Designing a minibinder against aminodeoxychorismate/anthranilate synthase component II

An isoleucine in a surface loop is the landmark of this site on bacterial aminodeoxychorismate/anthranilate synthase component II. Several side chains of the starting 82-residue minibinder gather around it, between a helical stretch of the target on one side and strands on the other.

Target sequence: MPKKLLLIDNYDSFTYNLVQYFQALGLAVTVKRNDEITLAEAVDFLPDFLVFSPGPGTVENPDDIGVGPALFNAFRGKIPILGVCLGHQMMGHIFGGKIIKIEPQHGKRWPMKVLDKSGLFKDFNDTFEGMRYHSMVVEPGSFDEALKVTAVTDDGHQHIMAFEKPDEKLFAVQFHPESIGTKEGLKILENFIKS

Starting binder: MISKEEFKETITEEMERQGADDDFKEIIEDLIDDDDFVDDLLELMRKYFPLYFPYAAIEDLLMFFQEADDEEEVRELVREYR

Predicted complex (target, then binder):
């Protein structure tokens, strides 16, 4: 039986681009919107991986992230968790991070600088390109020091693009690994499931 | 599993949905009239979406091309990422 991945869809248009990558990696993917599954149902499902999708909302509006924080808190330290875009922001916020506005990026390929190669970026070069679809980031230095920043934009801003907490198998990316513009996106997701 | 005609129709539909400007539409429409380019583009898409093409895959593709100023820049992106 293939390993089970529970993907929490935050009403994102790109959810199924992400789904098909995990399916190509051999996982049994179950998609539930953030208001269409309860904590009890997710616990009874017994997923091997938990993923929080991108989405159009904000972490400051509880309705936009639904059951996400409850699931995160219930599963952290038990199974690998990945947050993408809005999911990254949600996880950063749970660790005390402040979400700040930046110049909007509407489908922009962007150079990223790898700061750590032990997790998601195992076997990466020092730089790679990632696709950005966002107008907000987690403010540097605003969250618990337990989160390790593992990638930033390769520019003067150095916006946080990934952070990790390896001892709890927590991983989060602000960019979109499911995009054509993130050339090595499948490798990032492969590194996540092998983590 | 998508035919070339379905693929080209989906690209055209997505450009309309996005409200793409006339210059971008002209670039893409000229390119998708080139059967060899469509073959190269489908090969690219199968690399990044090996199981199936969700509708959002076409959305992402067009956003990936959005900064190109002409047909040759689009062709270069396809060659680079293929």
């Amino acid at each position: 039986m293939p390993k089970k991945l529970l993907l929490i869809d935050n009403y994102d248009s790109f959810t199924y681009n992400l789904v098909q990558y995990f399916q190509a990696l051999g996982l049994a993917v179950t998609v539930k919107r953030n208001d269409e599954i309860t904590l009890a149902e997710a616990v009874d499902f017994l997923p091997d991986f938990l993923v929080f999708s991108p989405g159009p909302g904000t972490v400051e509006n509880p309705d936009d992230i639904g059951v996400g924080p409850a699931l995160f808190n219930a599963f952290r330290g038990k199974i690998p968790i990945l947050g993408v875009c809005l999911g990254h922001q949600m996880m950063g916020h749970i660790f005390g991070g402040k979400i700040i506005k930046i110049e909007p990026q509407h489908g922009k390929r962007w150079p990223m600088k790898v700061l750590d190669k032990s997790g998601l970026f195992k076997d990466f070069n020092d730089t790679f390109e990632g696709m950005r679809y966002h107008s907000m980031v987690v403010e540097p230095g605003s969250f618990d020091e337990a989160l390790k920043v593992t990638a930033v934009t390769d520019d003067g801003h150095q916006h946080i693009m990934a952070f990790e907490k390896p001892d709890e198998k927590l991983f989060a990316v602000q960019f979109h690994p499911e995009s054509i513009g993130t050339k090595e996106g499948l490798k990032i997701l492969e590194n996540f499931i092998k983590s | 599993m998508i035919s070339k005609e379905e693929f080209k129709e989906t690209i055209t539909e997505e450009m309309e949905r996005q409200g793409a400007d006339d210059d971008f539409k002209e670039i893409i429409e000229d390119l998708i009239d080139d059967d060899d380019f469509v073959d190269d583009l489908l090969e690219l898409m199968r690399k990044y979406f090996p199981l199936y093409f969700p509708y959002a895959a076409i959305e992402d593709l067009l956003m990936f091309f959005q900064e190109a100023d002409d047909e040759e820049e689009v062709r270069e992106l396809v060659r680079e990422y293929r």

That isoleucine is the target's I180. Mutations are always in the binder, and the residues they contact are the target's. All structures and binding effects here are computed predictions, not laboratory measurements.

Trial 1. A57->S changes a helix 4 residue whose backbone hydrogen bonds to the target's N17. The predicted interface is much less stable. S57 keeps that bond, but the binder's Y52 loses its bond to Q23 and L61 leaves I180. The local contacts do not explain so large a drop.

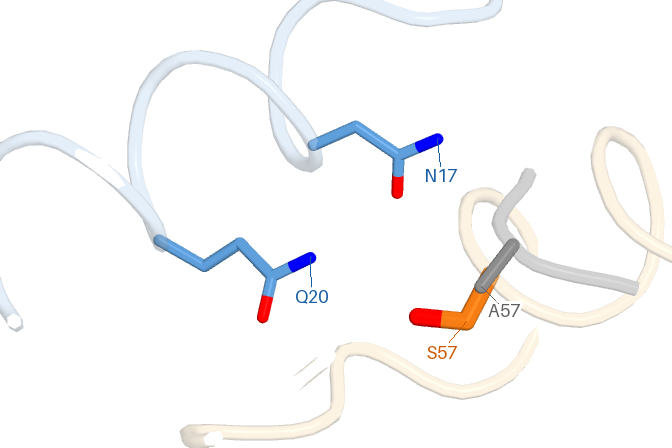
A57->S near the target's N17 and Q20, with the old side chain gray, the new one orange and target residues blue. In every panel, a dashed line is a polar contact in that particular model; some don't hold up in repeat predictions, and the text doesn't count them.

Trial 2. E59->D shortens an acidic side chain lying against the target's F14. In the prediction, this seems not to matter for binding. D59 still reaches F14, so the extra length appears dispensable. The starting design stays.

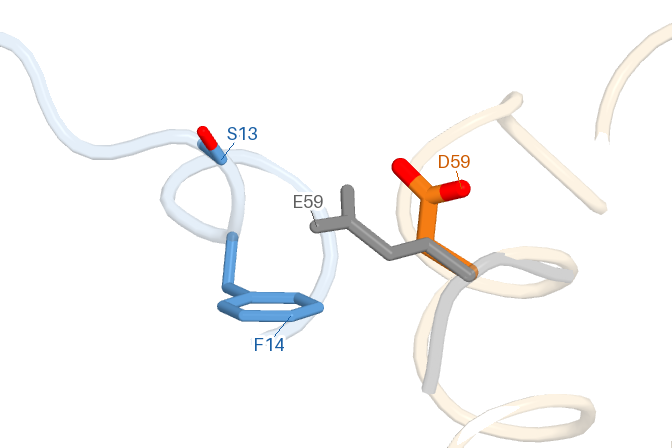
E59->D beside the target's S13 and F14.

Trial 3. F49->K/A56->W/E59->I/L77->Q alters residues touching N17, Q20 and I180 (F49), F14 and N17 (A56), F14 (E59) and, faintly, R109 (L77). The predicted outcome is a steep decline. No reliable binding arrangement emerges. A buried lysine or a crowded tryptophan could be responsible, but the mutations cannot be separated.

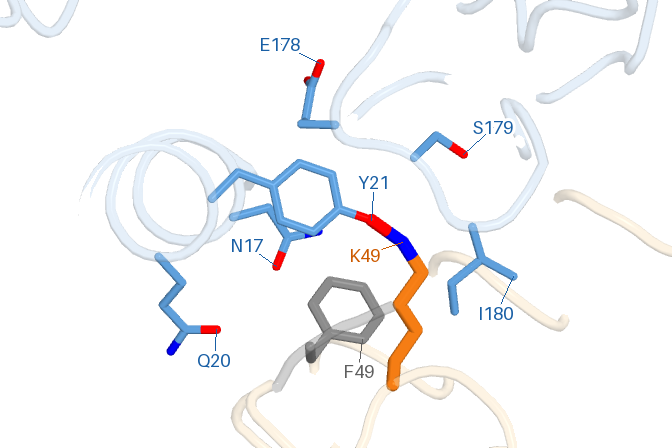
F49->K with the target's N17, Q20, Y21 and I180.

Trial 4. E59->M/D60->Q/M63->T/F64->D rewrites the face of helix 4. E59 touches F14, D60 hydrogen bonds to Y133, S179 and I180, M63 meets H106, G107 and Y133, and F64 covers R109, M131, I180 and G181. Against the best design so far, the computed outcome is strongly negative. Q60 loses the S179 bond, while T63 and D64 reach only Y133. Lost nonpolar coverage probably contributes.

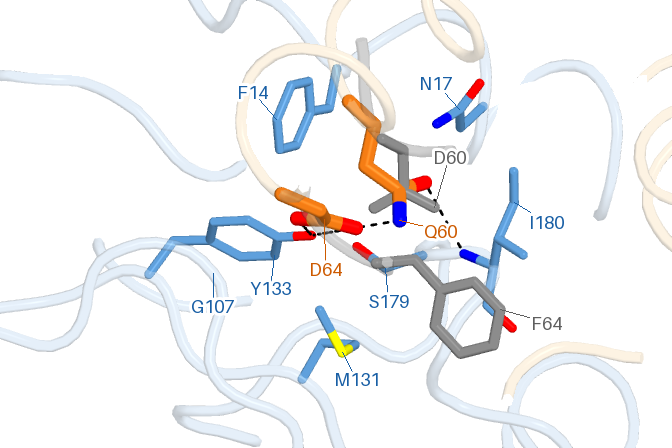
D60->Q and F64->D near the target's M131, Y133, S179 and I180.

Trial 5. A56->G removes a methyl group resting on F14, at a residue whose backbone bonds to N17. The variant is predicted to be the stronger binder and becomes the best design so far. G56 keeps the N17 bond, and the binder's E59 gains a hydrogen bond to S13. Glycine usually costs helix stability, but here it may let the helix settle closer.

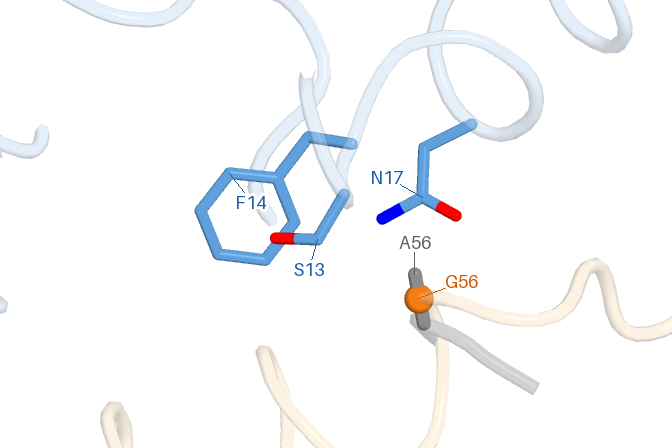
A56->G facing the target's S13, F14 and N17.

Trial 6. Y81->F removes the hydroxyl from a residue that now hydrogen bonds to R109 and E129 and touches K183. The modelled interface is less stable, so A56->G alone carries forward. F81 lies against G181 and K183 without those bonds, and the binder's G56 loses its bond to N17. In this setting, the ring apparently does not make up for them.

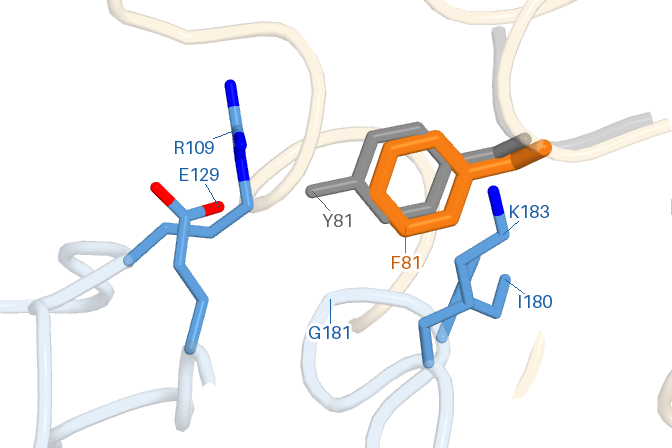
Y81->F among the target's R109, E129, G181 and K183.

Trial 7. F49->I replaces a loop aromatic that spans N17, Q20 and I180. The mutation seems to hurt predicted binding. I49 touches only Q20, which suggests that being hydrophobic is not enough: the ring's reach likely matters.

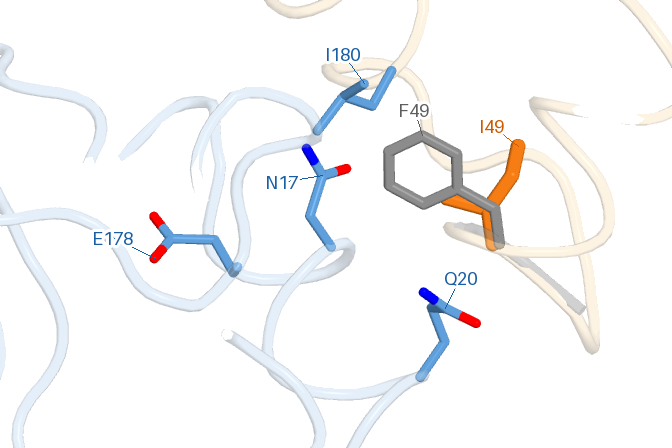
F49->I with the target's N17, Q20 and I180.

Trial 8. E59->V replaces the glutamate that bonds to S13 and leans on F14. The predicted outcome is essentially no change. V59 keeps the F14 contact but not the S13 bond, so that bond probably does not account for the gain in trial 5.

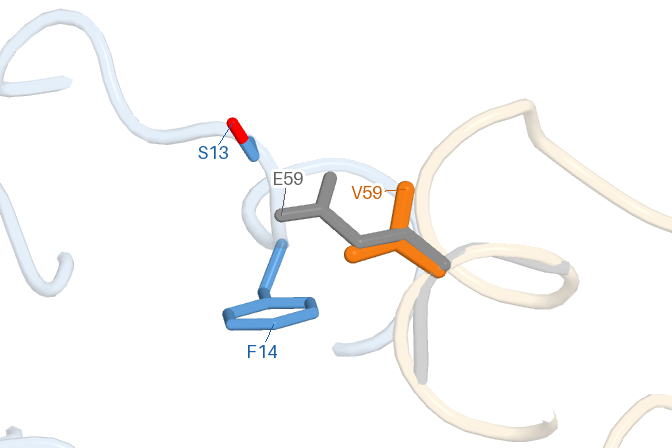
E59->V beside the target's S13 and F14.

Trial 9. Y55->N changes a helix 4 residue with no consistent target contact. The computed outcome is flat for binding. N55 also stays clear of the target, as fits a position outside the interface.

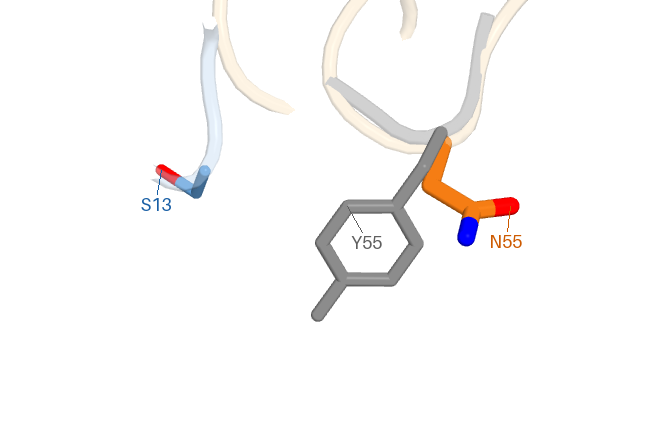
Y55->N with the target's S13.

Trial 10. D60->T replaces the aspartate that touches F14 and hydrogen bonds to Y133, S179 and the backbone of I180. The variant is expected to be a far weaker binder. T60 merely rests against I180, and the binder's M63 slips off H106 and G107. A carboxylate can accept hydrogen bonds from several directions, which threonine's lone hydroxyl probably cannot match.

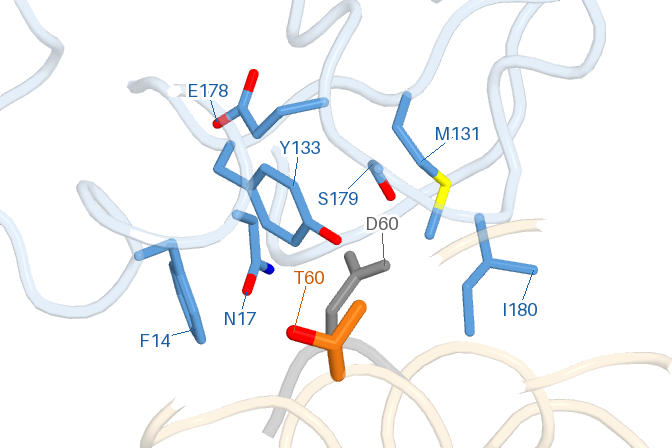
D60->T near the target's F14, Y133, S179 and I180.

Trial 11. Y48->N/F49->V/Y52->R/E59->Q changes residues contacting Y21 and I180 (Y48), N17, Q20 and I180 (F49), Q20 and Q23 (Y52), and S13 and F14 (E59). The predicted interface is much less stable. N48 and V49 both let go of I180, and R52 loses Q23, while Q59 preserves its contacts. Stripping the aromatic rings together is a plausible cause.

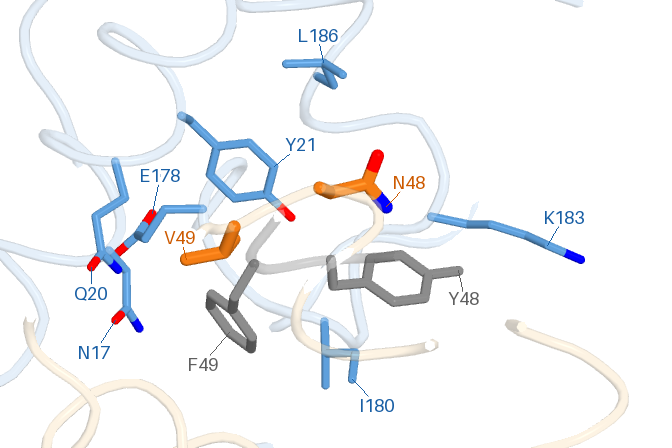
F49->V and Y48->N near the target's N17, Q20, Y21 and I180.

Trial 12. F49->Y/E59->R/L61->Q/Y81->R alters F49 and L61, both against I180, along with E59 at S13 and F14, and Y81 at R109, E129 and K183. The set seems to hurt modelled binding badly. Y49 bonds to the backbone of E178 but leaves I180. R81 forms a salt bridge with E129, yet sits near the positive R109. Repulsion and a more polar rim around I180 may outweigh the new bonds.

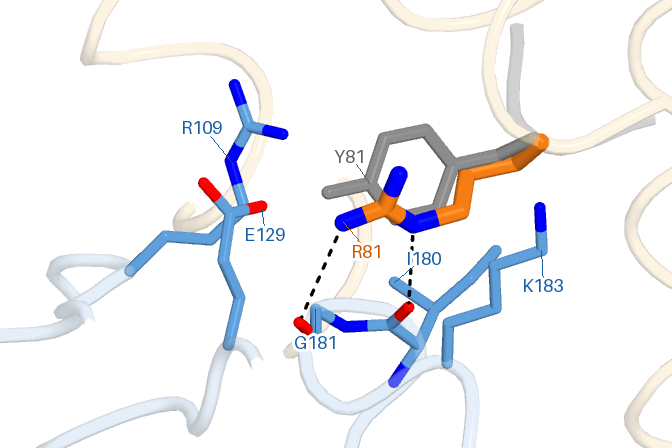
Y81->R among the target's R109, E129, I180, G181 and K183.

Trial 13. L51->W/P54->Q/D60->Y/L61->K changes residues meeting Q20, Q23 and A24 (L51), Y16, N17 and Q20 (P54), F14, Y133, S179 and I180 (D60), and I180 (L61). The predicted outcome is a sharp decline. The binder cannot be placed on the target with confidence. Losing the aspartate is one suspect, given trial 10, and a charge beside I180 is another.

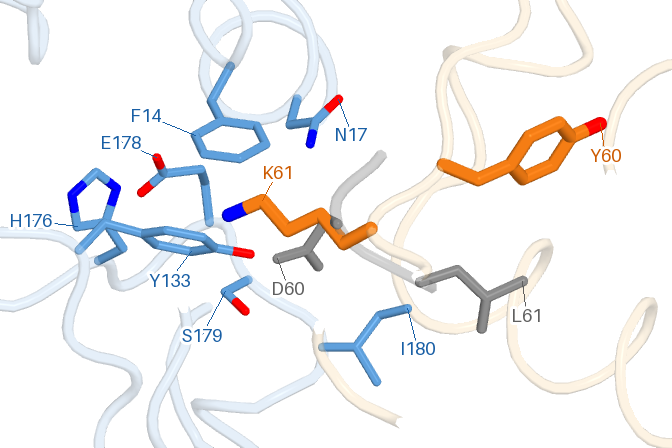
D60->Y and L61->K laid onto the earlier design's pose, near the target's Y133, S179 and I180.

Trial 14. Y48->F/L51->G/Y52->W/Y81->K changes residues contacting Y21 and I180 (Y48), Q20, Q23 and A24 (L51), Q20 and Q23 (Y52), and R109, E129 and K183 (Y81). The computed outcome is strongly negative. F48 and W52 keep their partners, but G51 only grazes Q20, and K81 loses the E129 bond while approaching R109. Lost leucine packing and like-charge repulsion may both contribute.

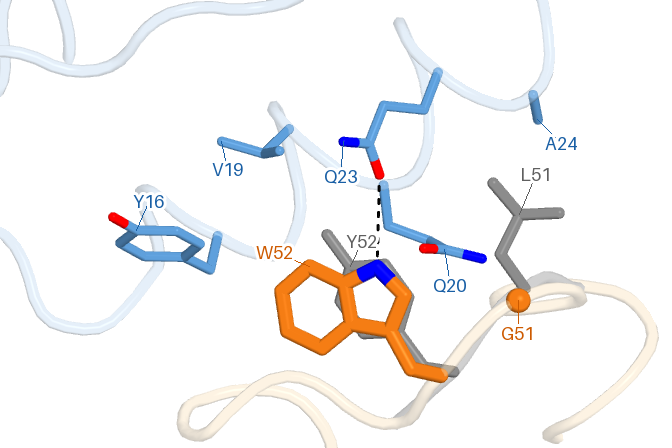
Y52->W and L51->G along the target's Y16, Q20, Q23 and A24.

Trial 15. M45->A trims a helix 3 methionine that now just brushes I180. The variant is predicted to be the weaker binder. A45 makes no lasting target contact. So small a loss hardly explains the result, and methionine may also support the binder's own fold.

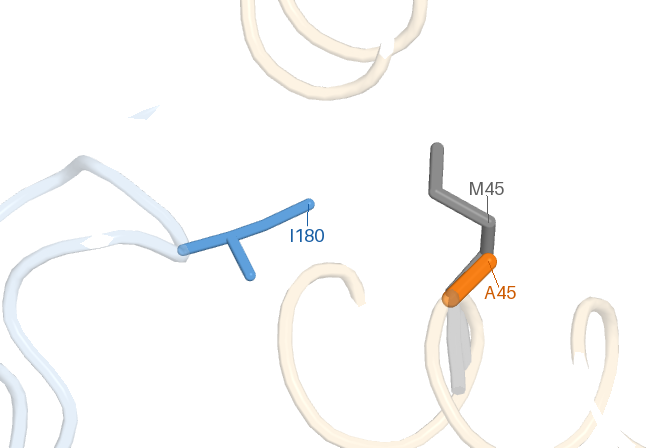
M45->A near the target's I180.

Trial 16. Y48->F removes the hydroxyl from a residue that rests on I180 and bonds to Y21 through the backbone. The modelled interface is about as stable as before. F48 keeps both contacts and also touches K183, so the hydroxyl seems unnecessary. A56->G remains the only mutation kept.

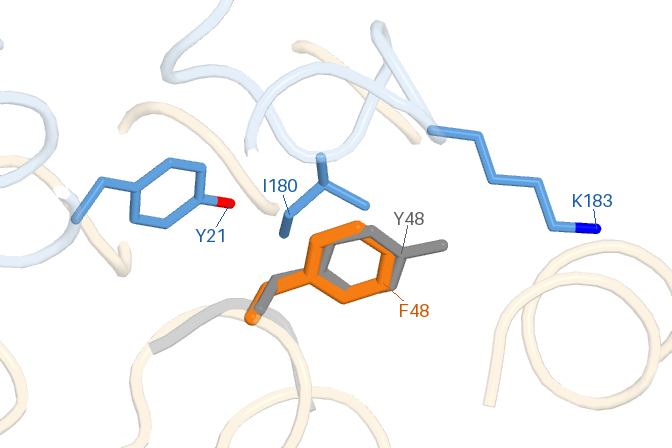
Y48->F with the target's Y21, I180 and K183.

Trial 17. P54->N/A57->S/M63->Y/Y81->F changes residues contacting Y16, N17 and Q20 (P54), N17 (A57), H106, G107 and Y133 (M63), and R109, E129 and K183 (Y81). The set seems to help predicted binding, giving a new best design so far.

N54 makes only slight contact, S57 hydrogen bonds to N17, Y63 covers the same patch as methionine, and F81 lies against R109, G181 and K183. The binder's P50 and Y52 gain contacts with Y21 and Y16. A57->S and Y81->F each fared poorly alone, so their effects apparently depend on context, and no single mutation can take the credit.

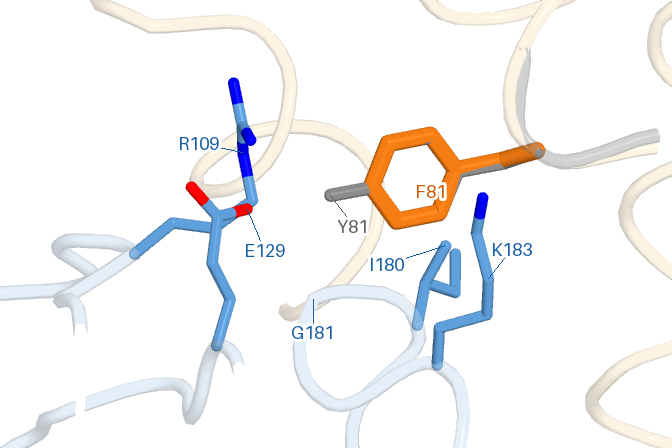
Y81->F among the target's R109, E129, I180, G181 and K183.

Trial 18. L51->E puts a charge on a loop residue that lies against Q20 and Q23 and bonds to Q20 through the backbone. The predicted outcome is a decline, and leucine stays. E51 keeps its Q20 contacts but loses Q23. Leucine probably suits the flanks of these glutamines better than a carboxylate with no positive partner.

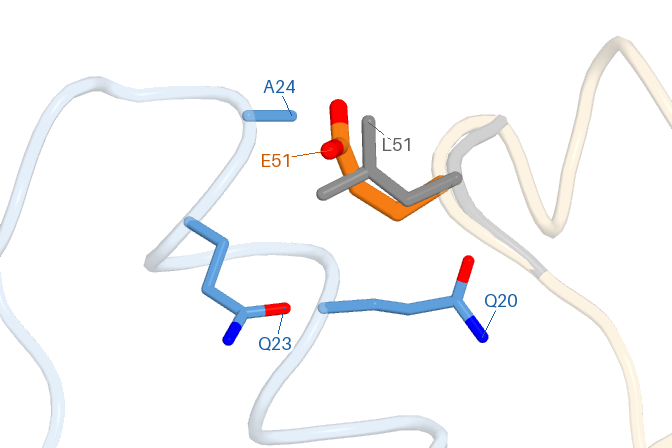
L51->E beside the target's Q20, Q23 and A24.

The best design overall comes from trial 17 and carries P54->N/A56->G/A57->S/M63->Y/Y81->F. It is predicted to bind better than the start, with a confidently modelled interface.

Final binder: MISKEEFKETITEEMERQGADDDFKEIIEDLIDDDDFVDDLLELMRKYFPLYFNYGSIEDLLYFFQEADDEEEVRELVREFR

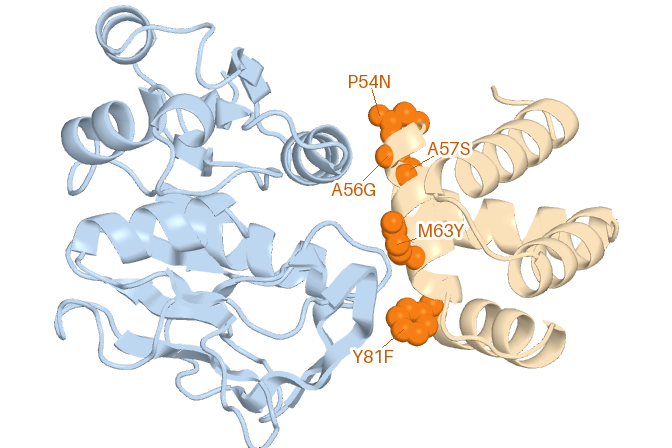
The whole final complex, with the target pale blue, the binder pale orange and side chains that differ from the start as orange spheres.

The predictions favor a binder with aspartate at 60, bonding to the target's Y133, S179 and I180 backbone, and nonpolar side chains around I180. Phenylalanine at 49 and methionine at 45 each beat a smaller replacement, and either tyrosine or phenylalanine serves at 48. The binder's L61 and F64 complete this cluster, though neither is tested alone.

Along the target's helical stretch, the predictions favor leucine at 51 and glycine at 56. Toward the strands, the best design places aromatics at 63 and 81, but Y63 and F81 are supported only as a set with N54 and S57. Positions 55 and 59 appear tolerant. Avoid replacing the aspartate at 60, shrinking 45 or 49, or putting an acid at 51. Charges crowding I180 and positive residues beside the target's R109 also look unfavorable, although that evidence comes only from combined mutations.